# A nanobody against the helix and strands of a DUF3081 protein

The surface covered by this nanobody lay on a DUF3081 domain-containing protein from Colwelliaceae. It ran from a helix near the N-terminus, across strands rich in hydrophobic and aromatic side chains, to a short loop. All structures and outcomes here were computed by a predictive model, and none was confirmed by experiment.

Target sequence: MQNSFDLKTCLMAYNKIIDYGEKDGEVYRLNGFSAWSDFDGYHCFIQYRTVLLTLMFHGKYALDYELKDDLTQFEKHLVKFVSH

Starting nanobody: QVQLQESGGGLVQAGGSLTLSCAVSGLTFSDYDMGWFRQAPGKEREFVAAIIVIFRGSYYTDSVKGRFTISRDNAKNTVFLQMNSLKPEDTAVYYCAALDLYDGFGSLDPEDYNYWGQGTQVTVSS

Predicted structure:
């Protein structure tokens, strides 16, 4: 069975970016990651290069990426990012 | 061990107000979504209000928006539900619940919540 995308790592990353990142308008930036939320407060976003992760209610998420390799690199950098 | 204990229920006239409290031990609020749920006789437990950590906000079922307010006091380890403009339809047992952020997040489904209090009865008379 193929593993799902690791949402726990994404949640840790989002919180780290918001807690320690530099705020530029409504966007927080740290180590090449960007994070923000929408005005209505129902979506949270993490972006790395061309990969966009949207976190939604009920533990749901959406990924927008151009190439599968970009997603693989996103996941790899995300894991390293939360380990520090 | 996580423990939740509700209090503040009772009998109130329609249009009245009540404040429910949930005493919490064995958890750190920054790691848990906190919710209030209710169960009317003959019905399933339903979502009322929640503080969702990752979305950094408070969320409400449509029928209570503008009337109910969820809040928490980290120093007292207590979650509150302020209920104003109460209606007979609000009559139910009210439960406090907690969901470990890393087991799930942003859930409004009672089946996803890990820890529950024993409930407090709210009865709203006409």
């Amino acid at each position: 069975m193929q593993n799902s995308f690791d949402l726990k790592t994404c949640l840790m990353a989002y919180n780290k970016i918001i807690d320690y990142g530099e705020k530029d308008g409504e966007v927080y930036r740290l180590n090449g990651f960007s994070a923000w939320s929408d005005f209505d407060g129902y979506h949270c976003f993490i972006q790395y290069r061309t990969v966009l992760l949207t976190l939604m209610f009920h533990g749901k998420y959406a990924l927008d990426y151009e190439l599968k390799d970009d997603l693989t690199q996103f996941e790899k950098h995300l894991v390293k990012f939360v380990s520090h | 061990q996580v423990q939740l204990q509700e209090s503040g229920g009772g009998l109130v006239q329609a249009g009245g107000s009540l404040t429910l409290s949930c005493a919490v031990s064995g958890l750190t609020f920054s790691d848990y979504d906190m919710g209030w749920f209710r169960q009317a006789p003959g019905k399933e437990r339903e979502f009322v209000a929640a503080i969702i950590v990752i979305f950094r906000g408070s969320y409400y079922t449509d029928s209570v928006k503008g009337r109910f307010t969820i809040s928490r006091d980290n120093a007292k380890n207590t979650v509150f539900l302020q209920m104003n403009s109460l209606k007979p339809e609000d009559t139910a047992v009210y439960y406090c619940a907690a969901l470990d952020l890393y087991d799930g997040f942003g859930s409004l489904d009672p089946e996803d919540y890990n820890y529950w209090g024993q409930g407090t009865q709210v009865t709203v008379s006409s």

Numbering ran sequentially along each chain, without an antibody scheme. In the binder's CDR2 loop, Ile54 and Arg56 met the target helix, while Phe55 and Tyr59 lay against the strands. In CDR3, Leu101 and Tyr102 touched the helix, Phe105 and Gly106 reached the target loop, and Leu108 rested on target Phe57.

Each step made swaps in the parent, the best binder so far, and only improvements were carried forward.

## CDR3 along the target's helix and loop

Step 1 paired p.Phe105His with p.Asp109Ser, and the modelled interaction got weaker. Binder Phe105 had nestled among target Leu7, Leu11, Leu55 and Gly59, whereas Asp109 had no consistent partner. The variant could not be placed reliably. A polar histidine may have suited those leucines poorly, though it was not tested alone.

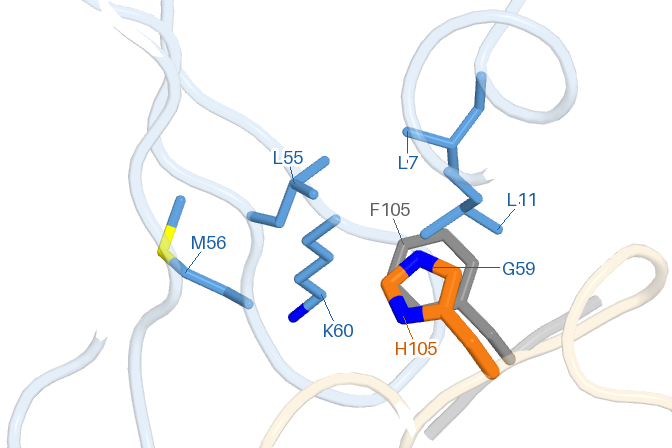
The p.Phe105His swap near target Leu7, Leu11, Leu55 and Gly59, with the old side chain gray, the new one orange and target residues blue. Dashes in these pictures mark polar contacts in a single prediction; the text counts only contacts that most of the models share.

Step 2, p.Gly106Leu with p.Leu108Gly, left the design far less likely to bind, by the model. Binder Gly106 had shared a backbone hydrogen bond with target His58, and Leu108 had covered target Phe57. No dependable complex emerged. Crowding at the glycine site or loss of the hydrophobic cover could have been responsible.

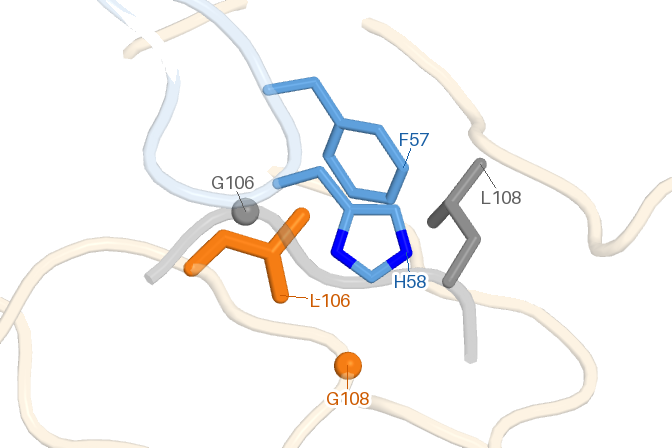
The p.Gly106Leu and p.Leu108Gly swaps beside target Phe57 and His58.

In step 3, p.Leu101Phe, p.Tyr102Leu and p.Leu108Ile weakened the modelled interaction. The original side chains had touched target Leu11, Lys8 with Met12, and Phe57, respectively. The variant's placement was uncertain despite its nonpolar replacements, suggesting that hydrophobicity alone was not enough.

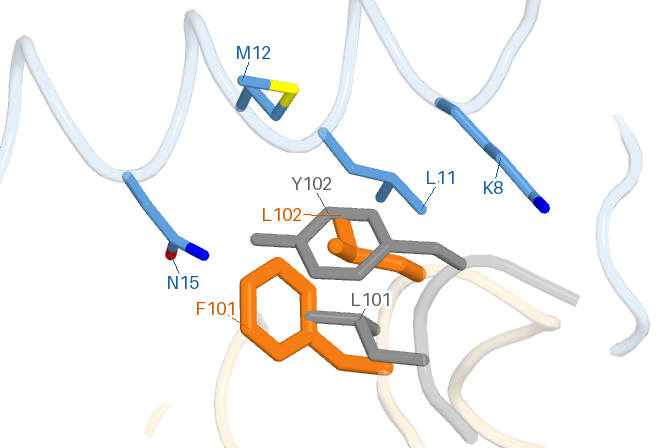
Target Lys8, Leu11, Met12 and Asn15 around p.Tyr102Leu and p.Leu101Phe.

## Between the helix and the strands

Step 4 combined p.Phe55Leu, p.Arg56Gly and p.Tyr102Leu, and the model judged binding much less likely. Binder Arg56 had made a salt bridge to target Asp19, hydrogen-bonded to Asn15 and leaned on Ile18. Glycine offered no side chain for those jobs, a plausible cost. However, aromatic rings were also removed from the strands and helix, and the new contacts could not be trusted.

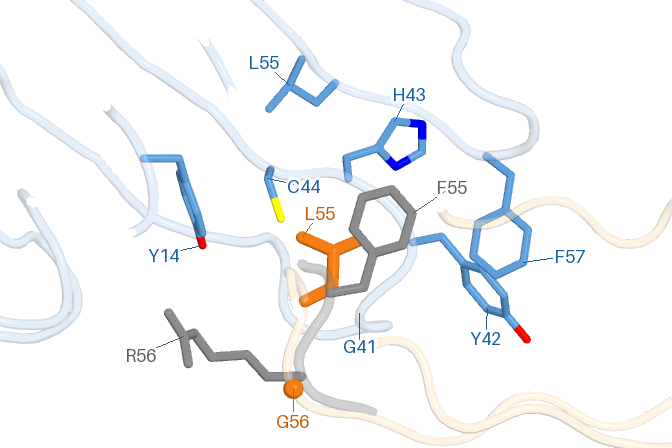
The p.Phe55Leu and p.Arg56Gly swaps, overlaid on the parent's pose, near target Tyr14, Tyr42, Cys44 and Phe57.

Step 5 combined p.Phe55Leu, p.Leu101Val and p.Phe105Tyr, and the modelled interaction got stronger. Binder residue 105 left target Leu7 and Gly59 for Cys44, Met56 and Phe57, keeping Leu11 and Leu55. The binder's smaller Leu55 gave up target His43, Leu55 and Met56 and gained Tyr42, while Val101 only grazed the helix. Binder Tyr59 moved its hydrogen bond from the backbone of target Gly41 to that of Phe39, and binder Asp112 gained one to target His58. Shrinking the CDR2 side chain may have made room for CDR3 on the strands. All three swaps entered the parent.

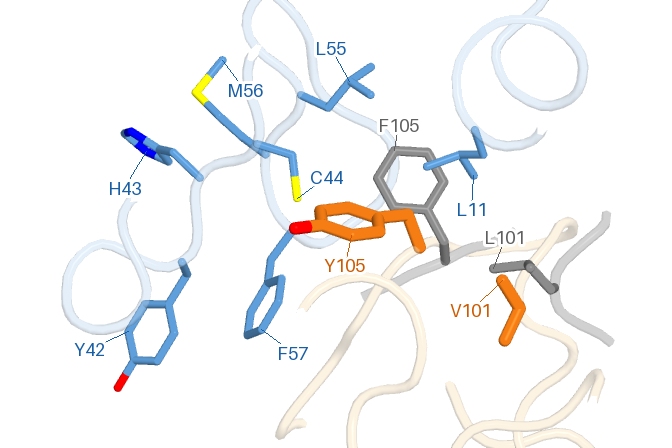
The p.Phe105Tyr and p.Leu101Val swaps with target Leu11, Cys44, Leu55, Met56 and Phe57.

With p.Tyr102Trp and p.Tyr105Met, step 6 made binding more likely, by the model. Binder Trp102 lay over target Lys8, Leu11 and Met12, without the tyrosine's hydrogen bond to Asn15. Binder Met105 released target Leu11 and added Tyr42 and His43. A broader ring on the helix or a flexible chain on the strands could have helped, and both were kept.

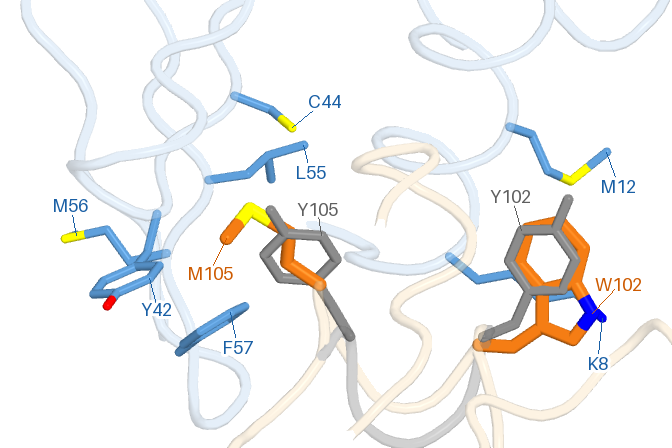
The p.Tyr105Met and p.Tyr102Trp swaps among target Lys8, Met12, Tyr42, Cys44 and Phe57.

Step 7 brought p.Ile54Leu, p.Val101Leu and p.Met105Trp, and a far weaker modelled interaction. Binder Ile54 had fitted against target Leu11, Tyr14 and Cys44. The variant found no convincing position. Since leucine at 101 had been accommodated earlier, the bulky tryptophan or the altered branching at 54 seemed the likelier cause.

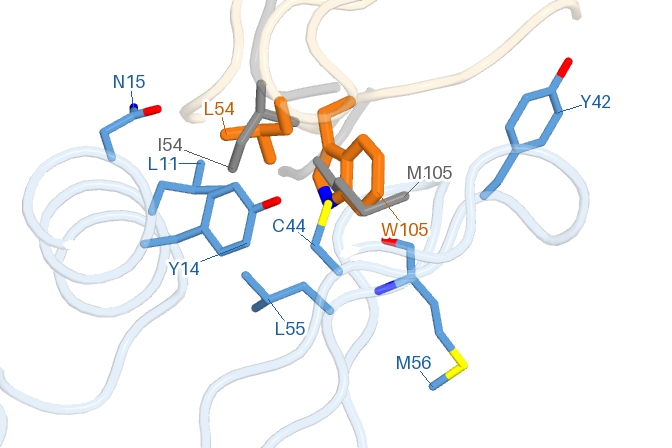
Target Leu11, Tyr14, Cys44 and Leu55 around p.Met105Trp and p.Ile54Leu.

Step 8 tried p.Trp102Leu alone, and the model rated binding far less likely. Without the indole spanning target Lys8, Leu11 and Met12, the complex became uncertain. Leucine was probably too small for this stretch of helix, which also fitted steps 3 and 4.

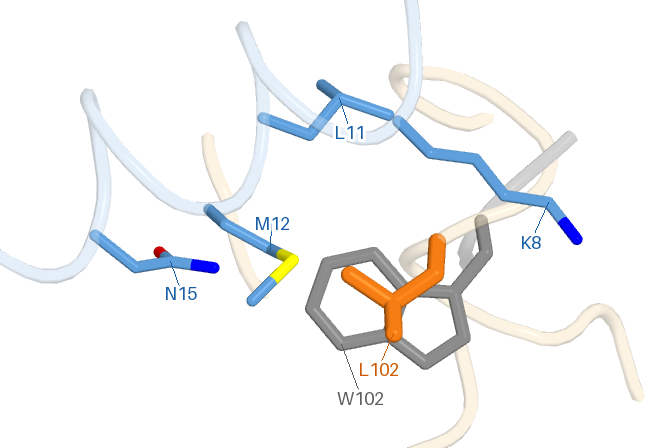
The p.Trp102Leu swap facing target Lys8, Leu11, Met12 and Asn15.

## The strand face around target Phe57

In step 9, p.Ile52Val, p.Tyr59Phe and p.Asp109His greatly weakened the modelled interaction. Binder Ile52 had touched target Phe57, Tyr59 had engaged target Phe39 and Tyr42, and Asp109 had rested on target His58 since step 6. With no reliable structure, the loss could not be traced to any one site.

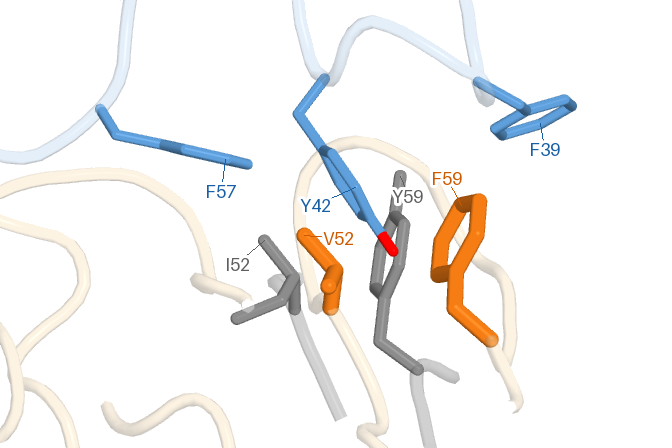
The p.Tyr59Phe and p.Ile52Val swaps near target Phe39, Tyr42 and Phe57.

Step 10, p.Met105Phe, made the design less likely to bind, by the model. The residue gained target Leu11 and a backbone hydrogen bond with His58, but lost Tyr42 and His43. A rigid ring may have followed the strand surface less closely than methionine.

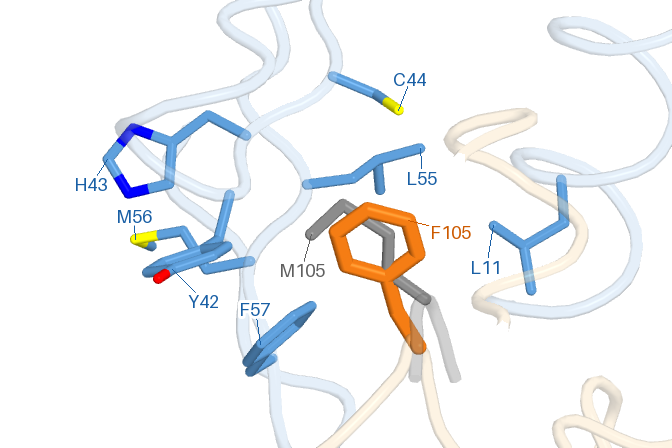
The p.Met105Phe swap among target Leu11, Tyr42, His43, Cys44 and Phe57.

Step 11, p.Met105Leu, made the modelled interaction far stronger. Leucine retained target His43, Cys44, Leu55, Met56 and Phe57, exchanging Tyr42 for Leu11, and binder Tyr59 regained target Phe57. These modest changes hardly explained so large a gain. Perhaps leucine fitted the hollow better, with less flexibility to give up than methionine. This variant became the parent.

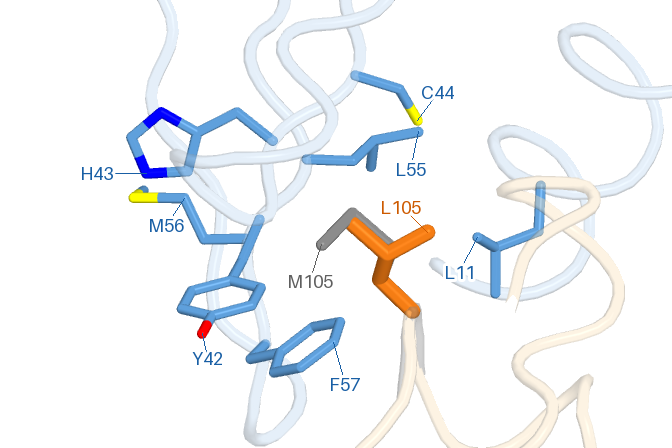
The p.Met105Leu swap among target Leu11, His43, Cys44, Leu55, Met56 and Phe57.

After p.Ile52Asn in step 12, binding was much less likely, by the model. The isoleucine in CDR2 had leaned on target Phe57, and the variant lacked a trustworthy placement. A polar amide was presumably a poor partner for that ring.

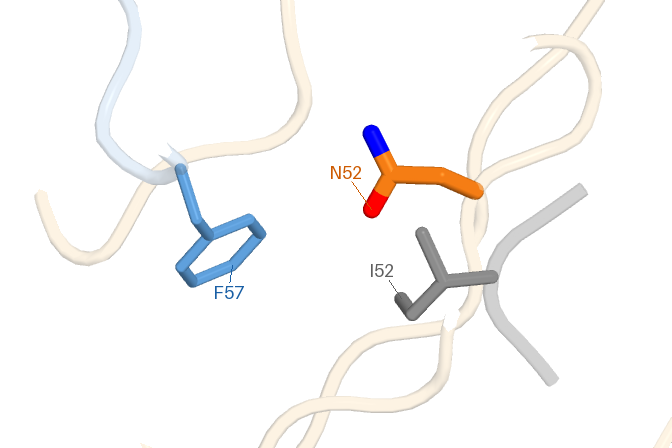
The p.Ile52Asn swap beside target Phe57.

Step 13 isolated p.Tyr59Phe, and the modelled interaction stayed about the same. The ring still met target Phe39 and Tyr42, although the Phe57 contact and the hydrogen bond to the Phe39 backbone disappeared. The hydroxyl thus seemed dispensable, pointing toward the other swaps in step 9. The parent kept its tyrosine.

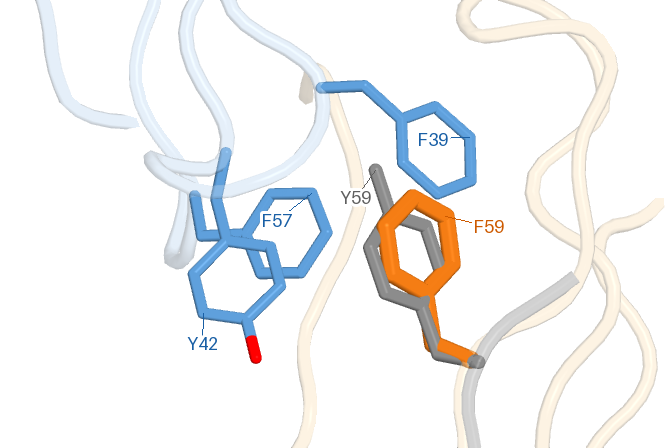
Target Phe39, Tyr42 and Phe57 around p.Tyr59Phe.

Step 14 introduced p.Tyr59Leu, p.Gly104Asp and p.Leu105Asp, and the modelled interaction became much weaker. Binder Gly104 had skimmed target Leu7, Leu11 and Gly59, beside the hollow occupied by Leu105. The new arrangement was unresolved, but burying carboxylates there would probably have been costly, and losing the ring at 59 may have added to it.

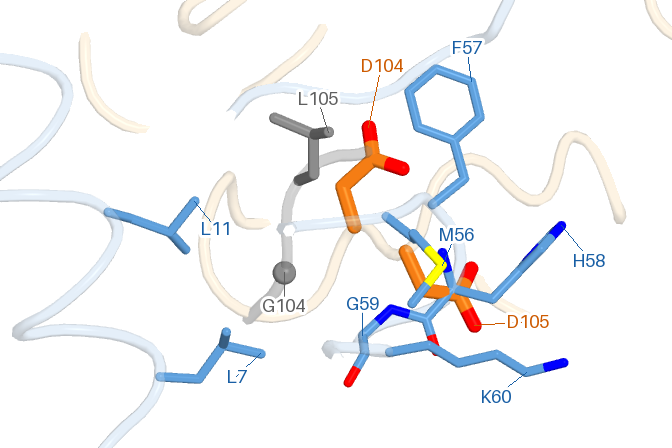
The p.Leu105Asp and p.Gly104Asp swaps, overlaid on the parent's pose, near target Leu7, Leu11, Met56 and Phe57.

In step 15, p.Tyr59Arg sharply lowered the modelled likelihood of binding. Arginine touched only target Tyr42, abandoning Phe39 and Phe57, and binder Leu105 lost target Leu11. Read alongside step 13, this suggested that the aromatic ring was what mattered at binder position 59.

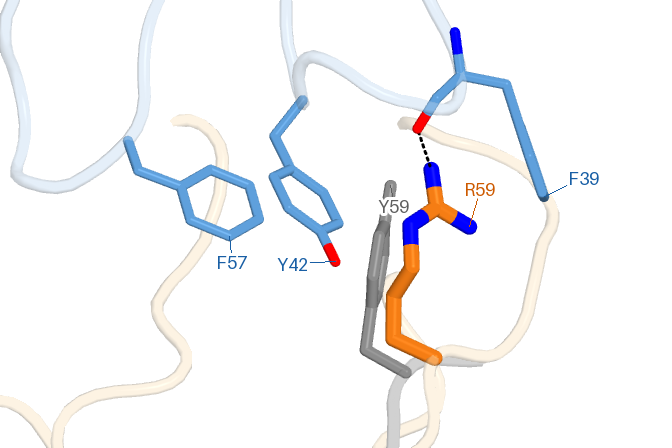
The p.Tyr59Arg swap with target Phe39, Tyr42 and Phe57.

## The edges near target His58 and Phe39

Step 16 joined p.Gly57Asp to p.Asp112Phe and gave a far weaker modelled interaction. Binder Phe112 lay against target His58 but could not replace the aspartate's hydrogen bond. Binder Asp57 found no stable partner where glycine had brushed target Phe39, and binder Tyr59 lost its hydrogen bond and its contact with target Phe57. Either swap could have unsettled these edges.

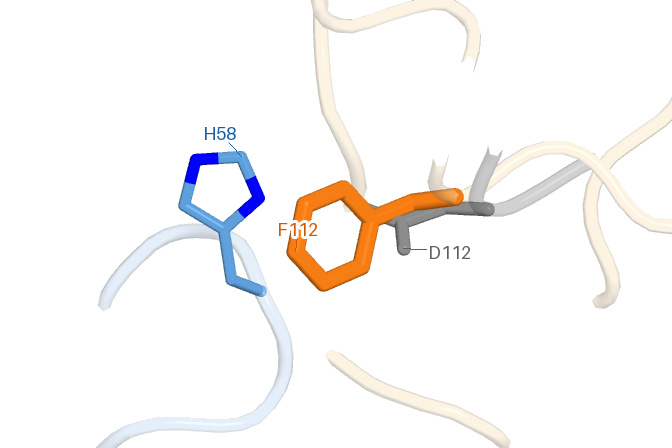
The p.Asp112Phe swap beside target His58.

With p.Leu108Asn, step 17 left binding far less likely, by the model. Asparagine only grazed target Phe57 and His58, and binder Leu55 and Leu105 also lost target Phe57. Leu108 therefore appeared to support a whole hydrophobic cluster around that ring.

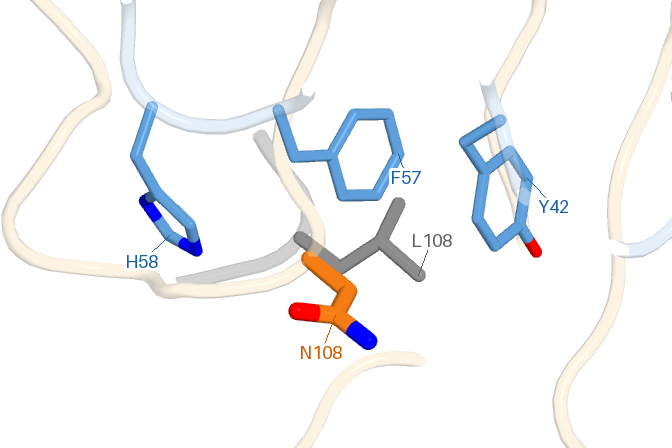
Target Tyr42, Phe57 and His58 around p.Leu108Asn.

Step 18 made p.Trp102Tyr and p.Gly104Tyr, and the modelled interaction weakened. Binder Tyr102 kept the helix contacts and restored the hydrogen bond to target Asn15, while Tyr104 reached target His58 and Gly59. The added contacts did not explain the decline, and neither swap was isolated.

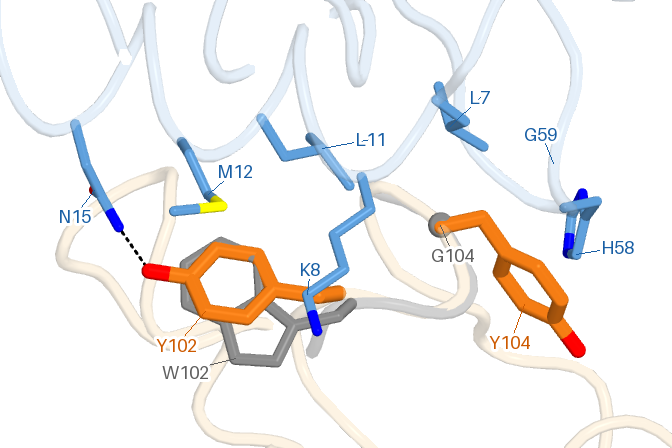
The p.Trp102Tyr and p.Gly104Tyr swaps near target Lys8, Met12, Asn15, His58 and Gly59.

In step 19, p.Leu55Gln made the design more likely to bind, by the model. The leucine had touched target Phe57, whereas glutamine lay against Phe39 and Cys44 and hydrogen-bonded to Ser37. Pairing an amide with that hydroxyl plausibly helped, even as binder Leu105 lost target Leu11. The swap was kept.

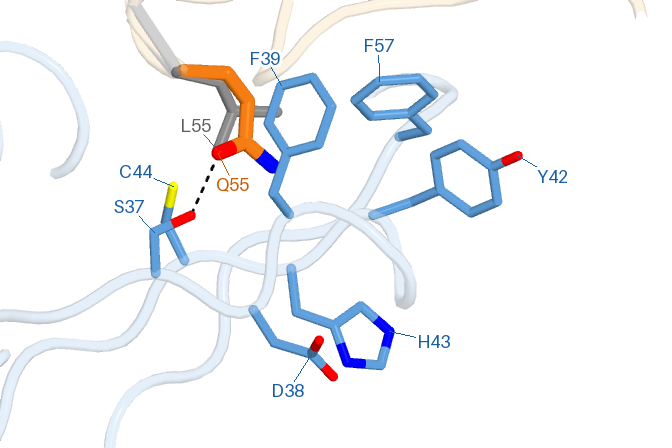
The p.Leu55Gln swap among target Ser37, Phe39, Cys44 and Phe57.

## The whole interface

The best design came from step 19 and was far more likely to bind than the start, by the model. It carried p.Phe55Gln, p.Leu101Val, p.Tyr102Trp and p.Phe105Leu.

Final nanobody: QVQLQESGGGLVQAGGSLTLSCAVSGLTFSDYDMGWFRQAPGKEREFVAAIIVIQRGSYYTDSVKGRFTISRDNAKNTVFLQMNSLKPEDTAVYYCAALDVWDGLGSLDPEDYNYWGQGTQVTVSS

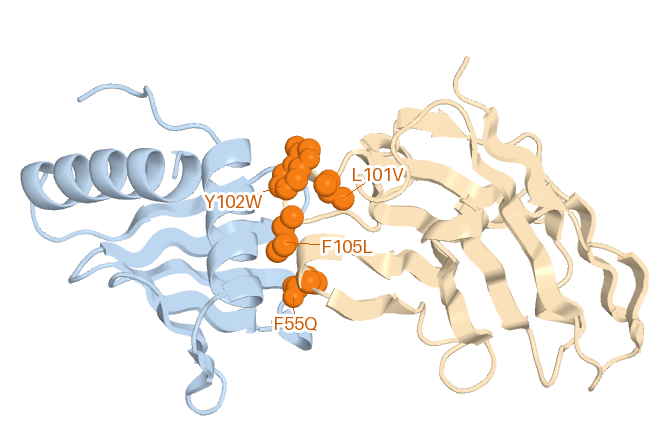
The final complex, with the target pale blue, the binder pale orange and side chains that differ from the start as orange spheres.

The predictions favored a compact hydrophobic side chain at binder position 105, with leucine ahead of methionine and methionine ahead of phenylalanine. They also favored a broad aromatic at 102 over the helix, tyrosine or phenylalanine at 59, and nonpolar Ile52 and Leu108 around target Phe57.

At the edges, the preferred design placed polar groups where they had partners: binder Gln55 with target Ser37, Arg56 with target Asn15 and Asp19, and Asp112 with target His58, though only the first was tested alone. The clearest things to avoid, by the model, were asparagine at 52 or 108, leucine at 102 and arginine at 59. Combined swaps also cautioned against charge at 104 or 105, tryptophan at 105 and bulk in place of the binder's Gly104 or Gly106.